Nanobody mutations against a phage gp6-like head-tail connector protein

The binder covers a helical face of the target, a phage gp6-like head-tail connector protein from an unclassified Aureimonas. Small and nonpolar side chains line much of this face, while aspartates and neighbouring loops shape its edge. All structures and outcomes here are computed predictions, and none comes from an assay.

Target sequence: MAPSVADLKAQLTIEHDEDDALLAGKITAATGYMLDYTGRDEIPKGERAASAYREAILLTAAHLYTHRGDGSEIVDIPATARRLVAAYYDWPI

Starting nanobody (VHH): QVQLQESGGGLVQAGGSLRLSCAASGSIFDKAIAGWYRQAPGKQREFVAISYQEEINYAGSVKGRFTISRDNAKNTVYLQMNSLEPEDTAVYYCNVVRFLRSYWGQGTQVTVSA

Backbone model:
């Protein structure tokens, strides 16, 4: 299950509601980035996979919120987020 | 190599509507993250809308007025813009992310006169 805007605000210590729509967008982007990274269309079944992706998405969304994109052609995903889902990598050889 | 082509911008009076299109070369759209951003003169680029699978999110300032949609068969993402206000005046950029690469269009100008 993807993290909520409330979860992301807790991570970022945000106590106002002014950025809720922006934060929701970052969670959507981070979800797509983690699935794209692992080559999947959905989070694998299982409690461990759900927890791993949830944490990876949260870390990535927080990163995207605090680091303005520079228009680079390469998406920047934190190493910690990549490590959390590494076991689920499923791109063809 | 993916190229994005925006179209549909122009001059419109307040209260009017425009529909922006962003067509991608190649077949990357099916599982891509697609979105729209805008940049007004002298301001930073700001988020407008994003679409990924069944998830759609909008900036608060455009929610209820703008609608993002996509046609994966045509590799095209759209932004329907209704009830336009002068504050919506900006260059609108589409963004598509797939295979951990971020692609940006050249931008299309939207100008809303009072």
């Amino acid at each position: 299950m993807a993290p909520s805007v409330a979860d992301l605000k807790a991570q970022l210590t945000i106590e106002h509601d002014e950025d809720d729509a922006l934060l929701a967008g970052k969670i959507t982007a981070a979800t797509g980035y983690m699935l794209d990274y692992t080559g999947r269309d959905e989070i694998p079944k299982g409690e461990r996979a759900a927890s791993a992706y949830r944490e990876a998405i949260l870390l990535t969304a927080a990163h995207l919120y605090t680091h303005r994109g520079d228009g680079s052609e390469i998406v920047d995903i934190p190493a910690t987020a990549r490590r959390l889902v590494a076991a689920y990598y499923d791109w063809p050889i | 190599q993916v190229q994005l082509q925006e179209s549909g911008g122009g001059l419109v009076q307040a209260g009017g509507s425009l529909r922006l299109s962003c067509a991608a070369s190649g077949s990357i759209f099916d599982k891509a993250i697609a979105g729209w951003y805008r940049q007004a003169p002298g301001k930073q680029r700001e988020f407008v809308a994003i679409s990924y699978q069944e998830e759609i999110n909008y900036a608060g300032s455009v929610k209820g007025r703008f609608t993002i949609s996509r046609d994966n068969a045509k590799n095209t993402v759209y932004l329907q813009m209704n009830s336009l206000e002068p504050e919506d005046t900006a260059v609108y950029y589409c963004n598509v992310v797939r295979f951990l690469r971020s692609y940006w269009g050249q931008g299309t100008q939207v100008t809303v006169s009072a």

Residues are numbered sequentially along each chain, not by an antibody scheme. Every mutation is in the binder, and each design is built on and compared with the running best, initially the starting nanobody.

The first design is V97T+S102H, both in CDR3. Val97 rests against target Tyr33, and Ser102 forms a backbone-to-backbone hydrogen bond with target Glu73. Predicted affinity falls sharply, and the mutations are dropped. The model cannot place this binder reliably. Threonine puts a hydroxyl into a nonpolar contact, which may be costly, but either change could be responsible.

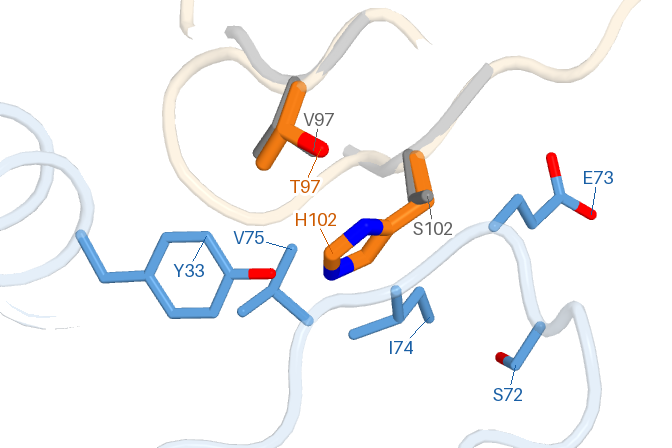
V97T+S102H overlaid on the earlier pose near target Tyr33 and Glu73, with old side chains gray, new ones orange and target residues blue. In every panel, a dashed line is a polar contact in that particular model; the discussion ignores those that don't recur across predictions.

I33V+Q53R+F99R changes all three CDRs. Ile33 lies against target Gly32 and Tyr33, Gln53 hydrogen-bonds to the backbone of target Asp41, and Phe99 touches target Trp91 while its backbone bonds to target Asp36. The design ranks better and becomes the running best. Val33 adds target Ala29, and both arginines keep their predecessors' contacts. Binder Val97 now reaches target Val75, and binder Leu100 reaches target Tyr33. The smaller valine may seat the binder more snugly, and positive charge may suit the nearby aspartates.

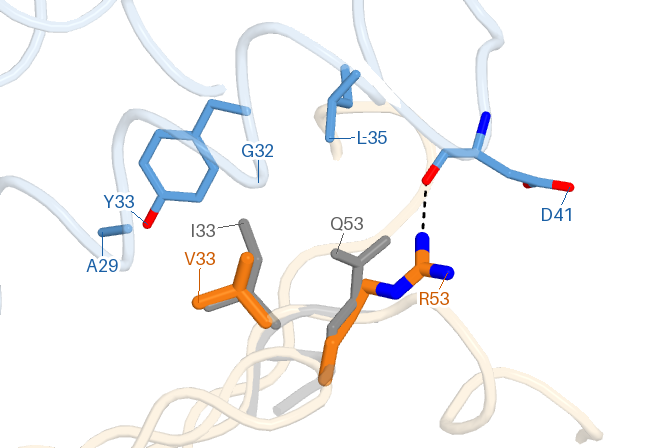
I33V and Q53R with target Ala29, Gly32, Tyr33 and Asp41.

Next comes N57L+R98P. Asn57, in CDR2, covers target Ala24 and Gly25 and hydrogen-bonds to target Thr28, while Arg98, in CDR3, forms a salt bridge with target Asp36. The pair is predicted to be strongly deleterious and is discarded. No dependable pose emerges. Neither new side chain can supply the old polar interaction, and proline may also distort the loop.

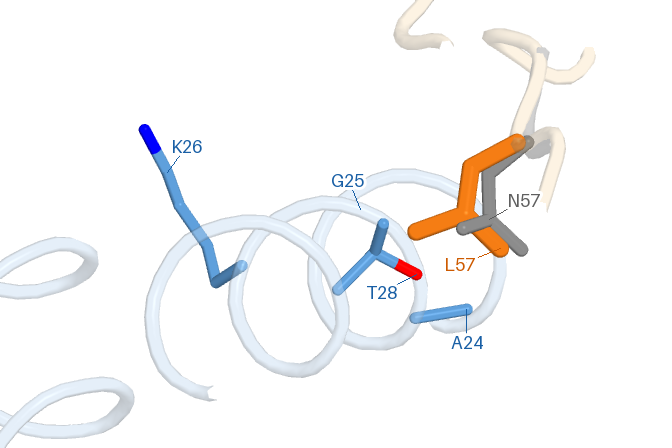
N57L overlaid on the earlier pose, beside target Ala24, Gly25 and Thr28.

I50F+N57S alters CDR2, where Ile50 sits on target Gly25, Thr28 and Ala29, next to the Asn57 contact. This design ranks far worse and is not kept. Its placement is uncertain, but phenylalanine is plausibly too bulky so close to the helix, and serine may be too short to reach target Thr28.

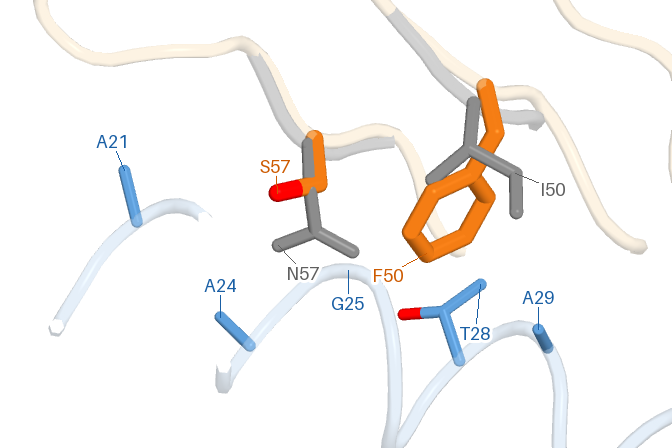
I50F+N57S overlaid on the earlier pose, with target Gly25, Thr28 and Ala29.

In V97T+R99N, the outgoing Val97 touches target Tyr33 and Val75, and Arg99 lies against target Trp91. The mutations are predicted to impair binding severely and are set aside. Thr97 loses target Val75, Asn99 loses target Trp91, and binder Leu100 gives up its backbone bond to target Asp36. Less nonpolar surface at these positions probably loosens CDR3.

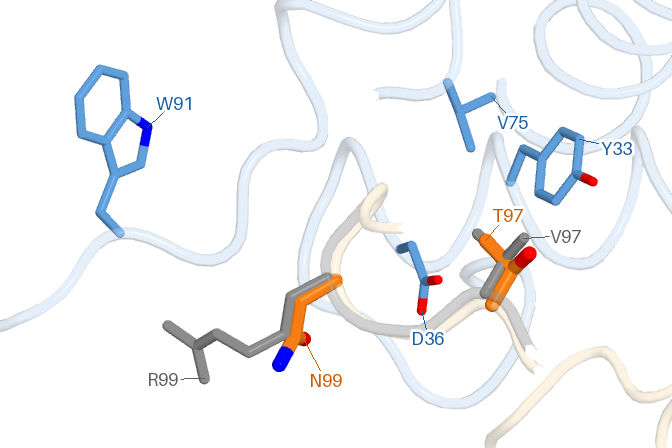
V97T+R99N with target Tyr33, Asp36, Val75 and Trp91.

V33R+V97T replaces two valines that share target Tyr33, with Val33 also covering target Ala29 and Gly32. Predicted affinity falls steeply, so the running best stands. The model settles on no trustworthy complex. A long, charged arginine likely fits poorly in the tight space at 33, though Thr97 may contribute too.

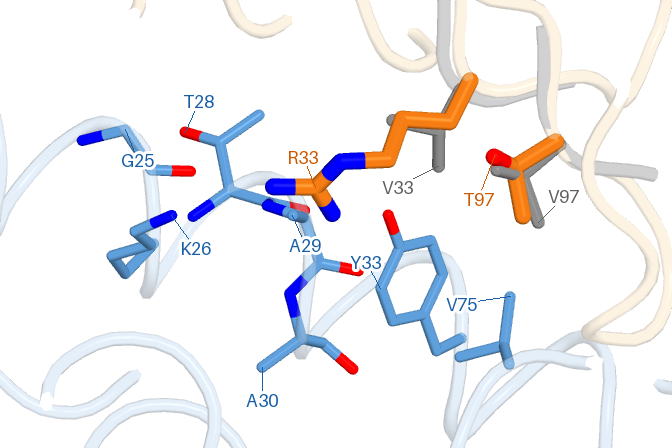
V33R+V97T overlaid on the earlier pose, near target Ala29, Tyr33 and Val75.

Y52F+L100M follows. Tyr52, in CDR2, lies over target Thr31, Gly32 and Leu35. Leu100, in CDR3, contacts target Tyr33, Tyr37, Val75 and Ile77, and its backbone bonds to target Asp36 and Val75. The pair is predicted to be neutral and is not adopted. Phe52 keeps the same neighbours, suggesting that the ring matters more than the hydroxyl. Met100 retains most of the nonpolar contacts and leans on target Asp36, but loses target Tyr33 and the backbone bond to target Val75.

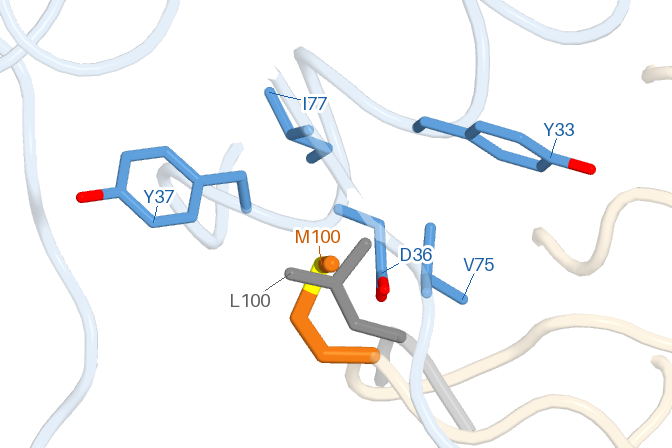
L100M among target Tyr33, Asp36, Tyr37, Val75 and Ile77.

V33I+R53Q+R99H restores two starting residues and introduces a histidine. Val33 sits on the target helix, Arg53 bonds to the backbone of target Asp41, and Arg99 touches target Trp91. The design ranks much worse and is dropped. Ile33 and Gln53 keep the same partners, but His99 misses target Trp91, and binder Leu100 loses target Val75 and Ile77, backbone bond included. A weaker CDR3 grip is a plausible cause, though the reversions may share the cost.

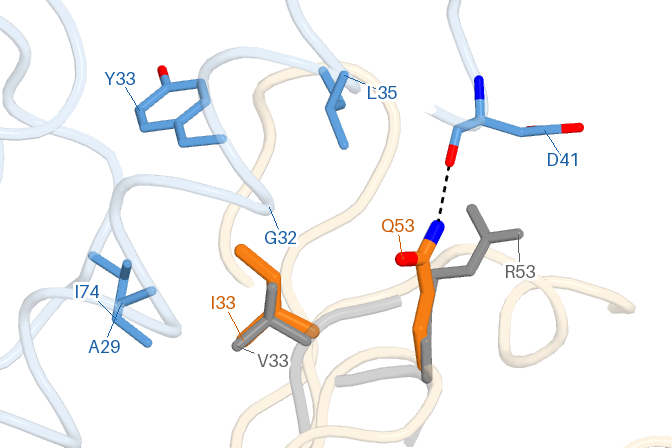
V33I and R53Q with target Ala29, Gly32, Tyr33 and Asp41.

E55L+S102H acts on separate parts of the interface. Glu55, in CDR2, only grazes target Thr28, while Ser102 touches target Glu73 and pairs with its backbone. Predicted affinity rises, and both mutations enter the running best. Leu55 settles against target Thr28 and Thr31, where it can plausibly cover their methyl groups. His102 keeps the backbone bond and extends to target Val75. That histidine is tolerated here casts suspicion on V97T in the first design.

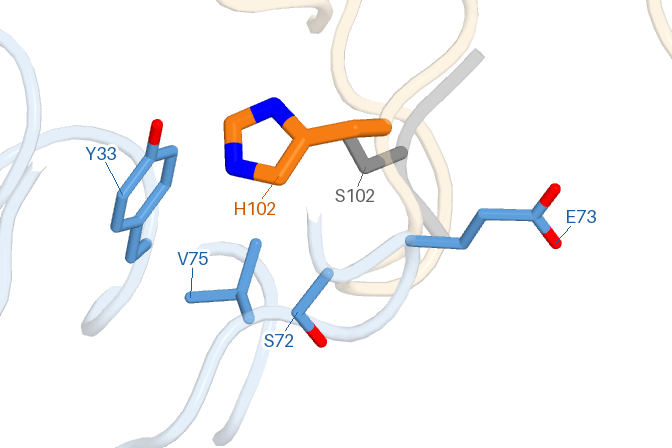
S102H beside target Glu73 and Val75.

V97T+H102S changes two residues that both touch target Val75, with Val97 also on target Tyr33 and His102 on target Glu73. The combination is predicted to be deleterious and is not kept. Neither replacement reaches target Val75, and binder Leu100 loses its side-by-side contact with target Asp36. Uncovering that valine likely explains part of the decline.

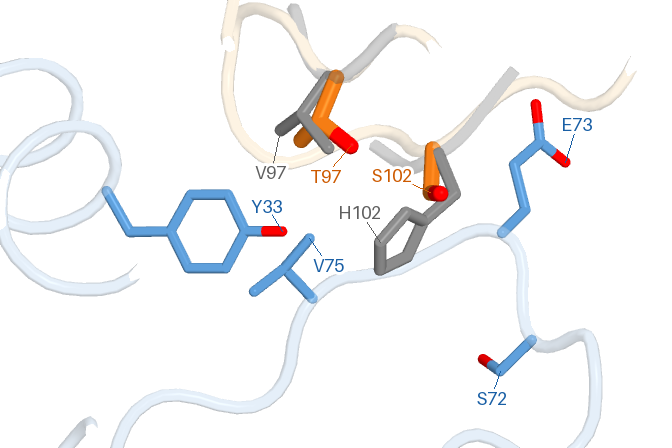
V97T+H102S with target Tyr33, Glu73 and Val75.

In Y58H+L100R, the original Tyr58 of CDR2 just brushes target Ala21, whereas Leu100 nestles among target Tyr33, Asp36, Tyr37, Val75 and Ile77. This design ranks far worse and is discarded. No reliable pose is found. Forcing a charge into the largely nonpolar site around 100 seems the likelier problem.

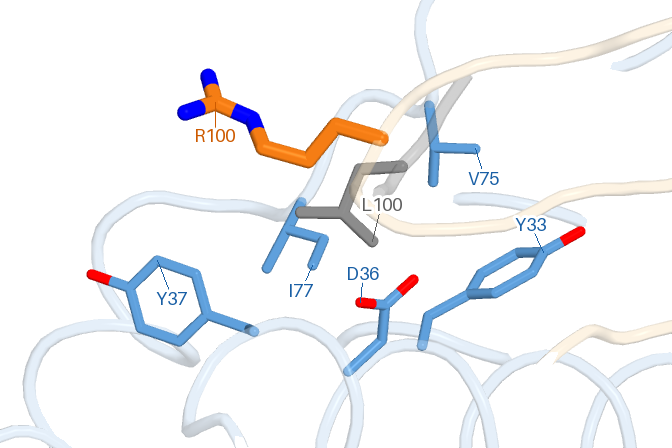
L100R overlaid on the earlier pose, among target Tyr33, Tyr37, Val75 and Ile77.

F29V+R99F pairs Phe29, a CDR1 residue with no persistent target contact, with Arg99, which by now makes only its backbone bond to target Asp36. The mutations are predicted to improve binding and are carried forward. Phe99 regains target Trp91, while Val29 stays off the interface and binder Leu100 loses its nonpolar contacts with target Tyr33, Val75 and Ile77. Aromatic contact with the tryptophan may outweigh those losses, although an indirect effect of Val29 cannot be excluded.

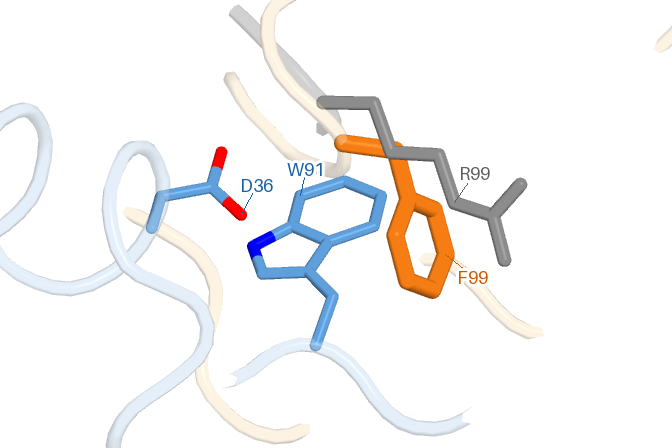
R99F with target Asp36 and Trp91.

R98H+F99V replaces the Arg98 salt bridge to target Asp36 and the Phe99 ring against target Trp91. Predicted affinity falls, leaving the running best unchanged. His98 scarcely reaches the aspartate, and Val99 keeps only its backbone bond. Binder Leu100 recovers target Tyr33, Val75 and Ile77, apparently without making up for the lost charge pair and ring contact.

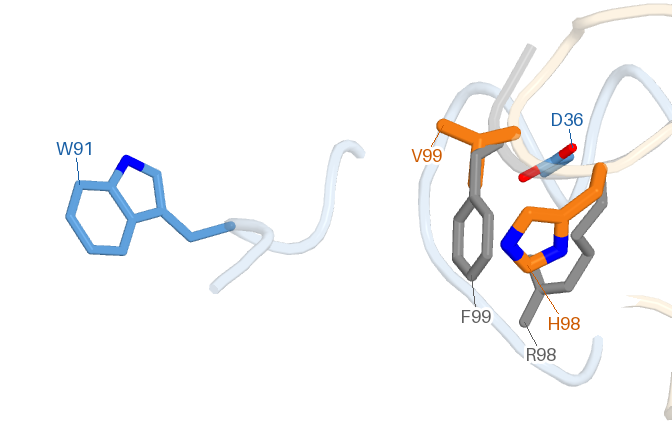
R98H+F99V with target Asp36 and Trp91.

Y52F+R98H revisits Tyr52, over target Thr31, Gly32 and Leu35, and Arg98, paired with target Asp36. The design ranks worse and is dropped. Phe52 preserves its contacts and binder Leu100 regains the same neighbours, but His98 again loses the salt bridge. Since Y52F appeared earlier in a neutral design, the shorter, mostly uncharged histidine is the probable cause.

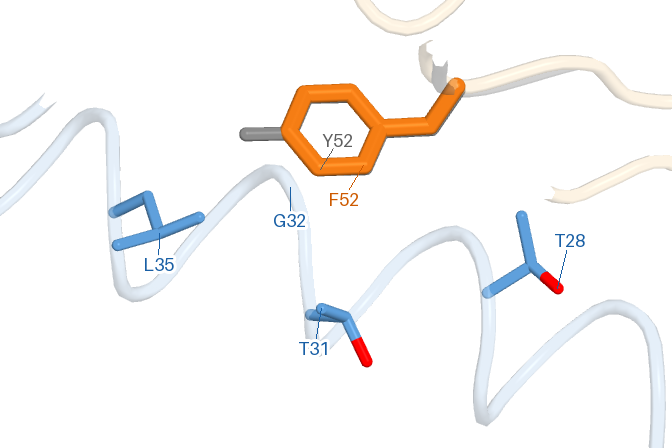
Y52F with target Thr31, Gly32 and Leu35.

Y58K+L100F changes Tyr58, at the fringe by target Ala21, and Leu100, which now touches target Asp36 and Tyr37 and bonds through its backbone to target Asp36 and Val75. Predicted affinity is essentially unchanged, and neither mutation is adopted. Lys58 remains peripheral. Phe100 keeps both backbone bonds and contacts target Tyr37, Ile74, Val75 and Ile77, but binder Leu55 loses target Thr31 and binder Arg101 loses target Ile74. These gains and losses may cancel.

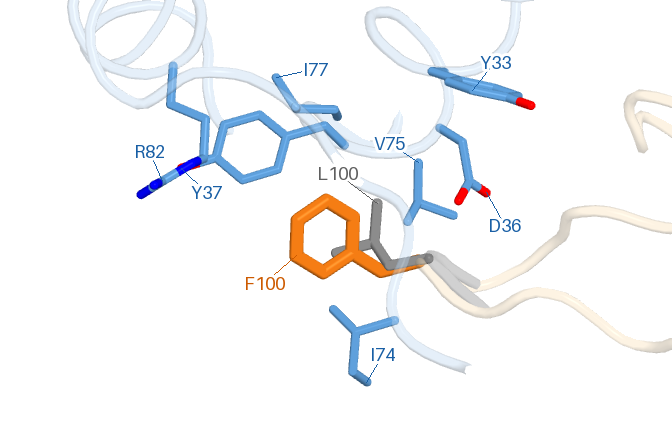
L100F among target Tyr37, Ile74, Val75 and Ile77.

Y52K+L55N concerns the CDR2 patch where Tyr52 covers target Thr31, Gly32 and Leu35, and Leu55 covers target Thr28 and Thr31. The pair is predicted to impair binding greatly and is not retained. The model gives no credible placement. Polar side chains are probably poor substitutes for a ring and a leucine on this stretch of helix.

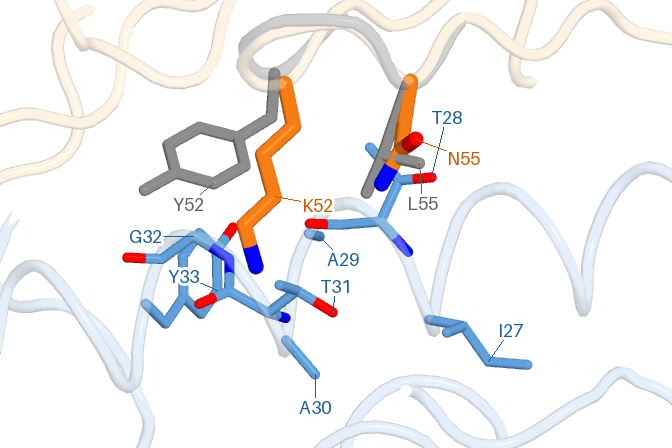
Y52K+L55N overlaid on the earlier pose, near target Thr28, Thr31 and Gly32.

In Y58F+L100I+R101L, Tyr58 skims target Ala21, Leu100 lies against target Asp36 and Tyr37, and Arg101 forms a salt bridge with target Glu73 while touching target Ile74. The design ranks far worse and is discarded. Its pose is again unresolved. Leucine cannot form the salt bridge, and isoleucine, branched close to the backbone, may disturb the hydrogen bonds at 100.

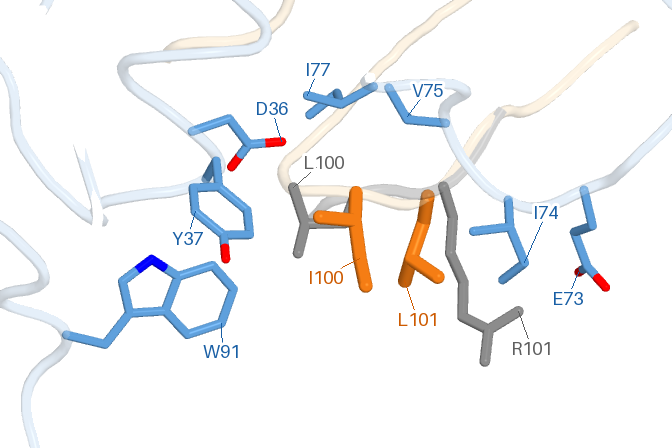
L100I+R101L overlaid on the earlier pose, with target Asp36, Tyr37, Glu73 and Ile74.

The overall best design carries F29V+I33V+Q53R+E55L+S102H, with position 99 back at phenylalanine. It ranks far better than the start, and its interface is predicted with confidence. In this model, binder Arg53 also forms a salt bridge with target Asp41.

Best sequence: QVQLQESGGGLVQAGGSLRLSCAASGSIVDKAVAGWYRQAPGKQREFVAISYRELINYAGSVKGRFTISRDNAKNTVYLQMNSLEPEDTAVYYCNVVRFLRHYWGQGTQVTVSA

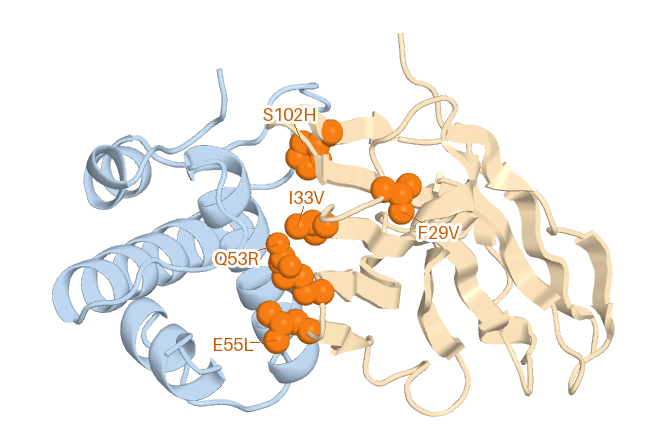
The whole final complex, with the target pale blue, the binder pale orange and side chains that differ from the start as orange spheres.

Because mutations always came in groups, preferences at single positions are inferences. Along the target helix, the predictions favor close nonpolar cover: binder Val33 and Ile50 over the small residues, an aromatic ring at 52, and Leu55 on the threonines, with Asn57 supplying a hydrogen bond to target Thr28. Binder Phe47 covers target Leu22, though it was never varied.

At the acidic edge, the predictions favor positive partners: binder Lys31 and Arg53 for target Asp41, Arg98 for target Asp36, and Arg101 for target Glu73. CDR3 does best with Val97 and His102 against target Val75, Phe99 against target Trp91, and leucine, methionine or phenylalanine at 100, supported by backbone bonds to target Asp36, Glu73 and Val75. The changes to avoid are those seen in poorly ranked designs: a bulky ring at 50, a charge at 33, 52 or 100, threonine at 97, shorter residues that miss the tryptophan at 99, and replacement of Asn57, Arg98 or Arg101.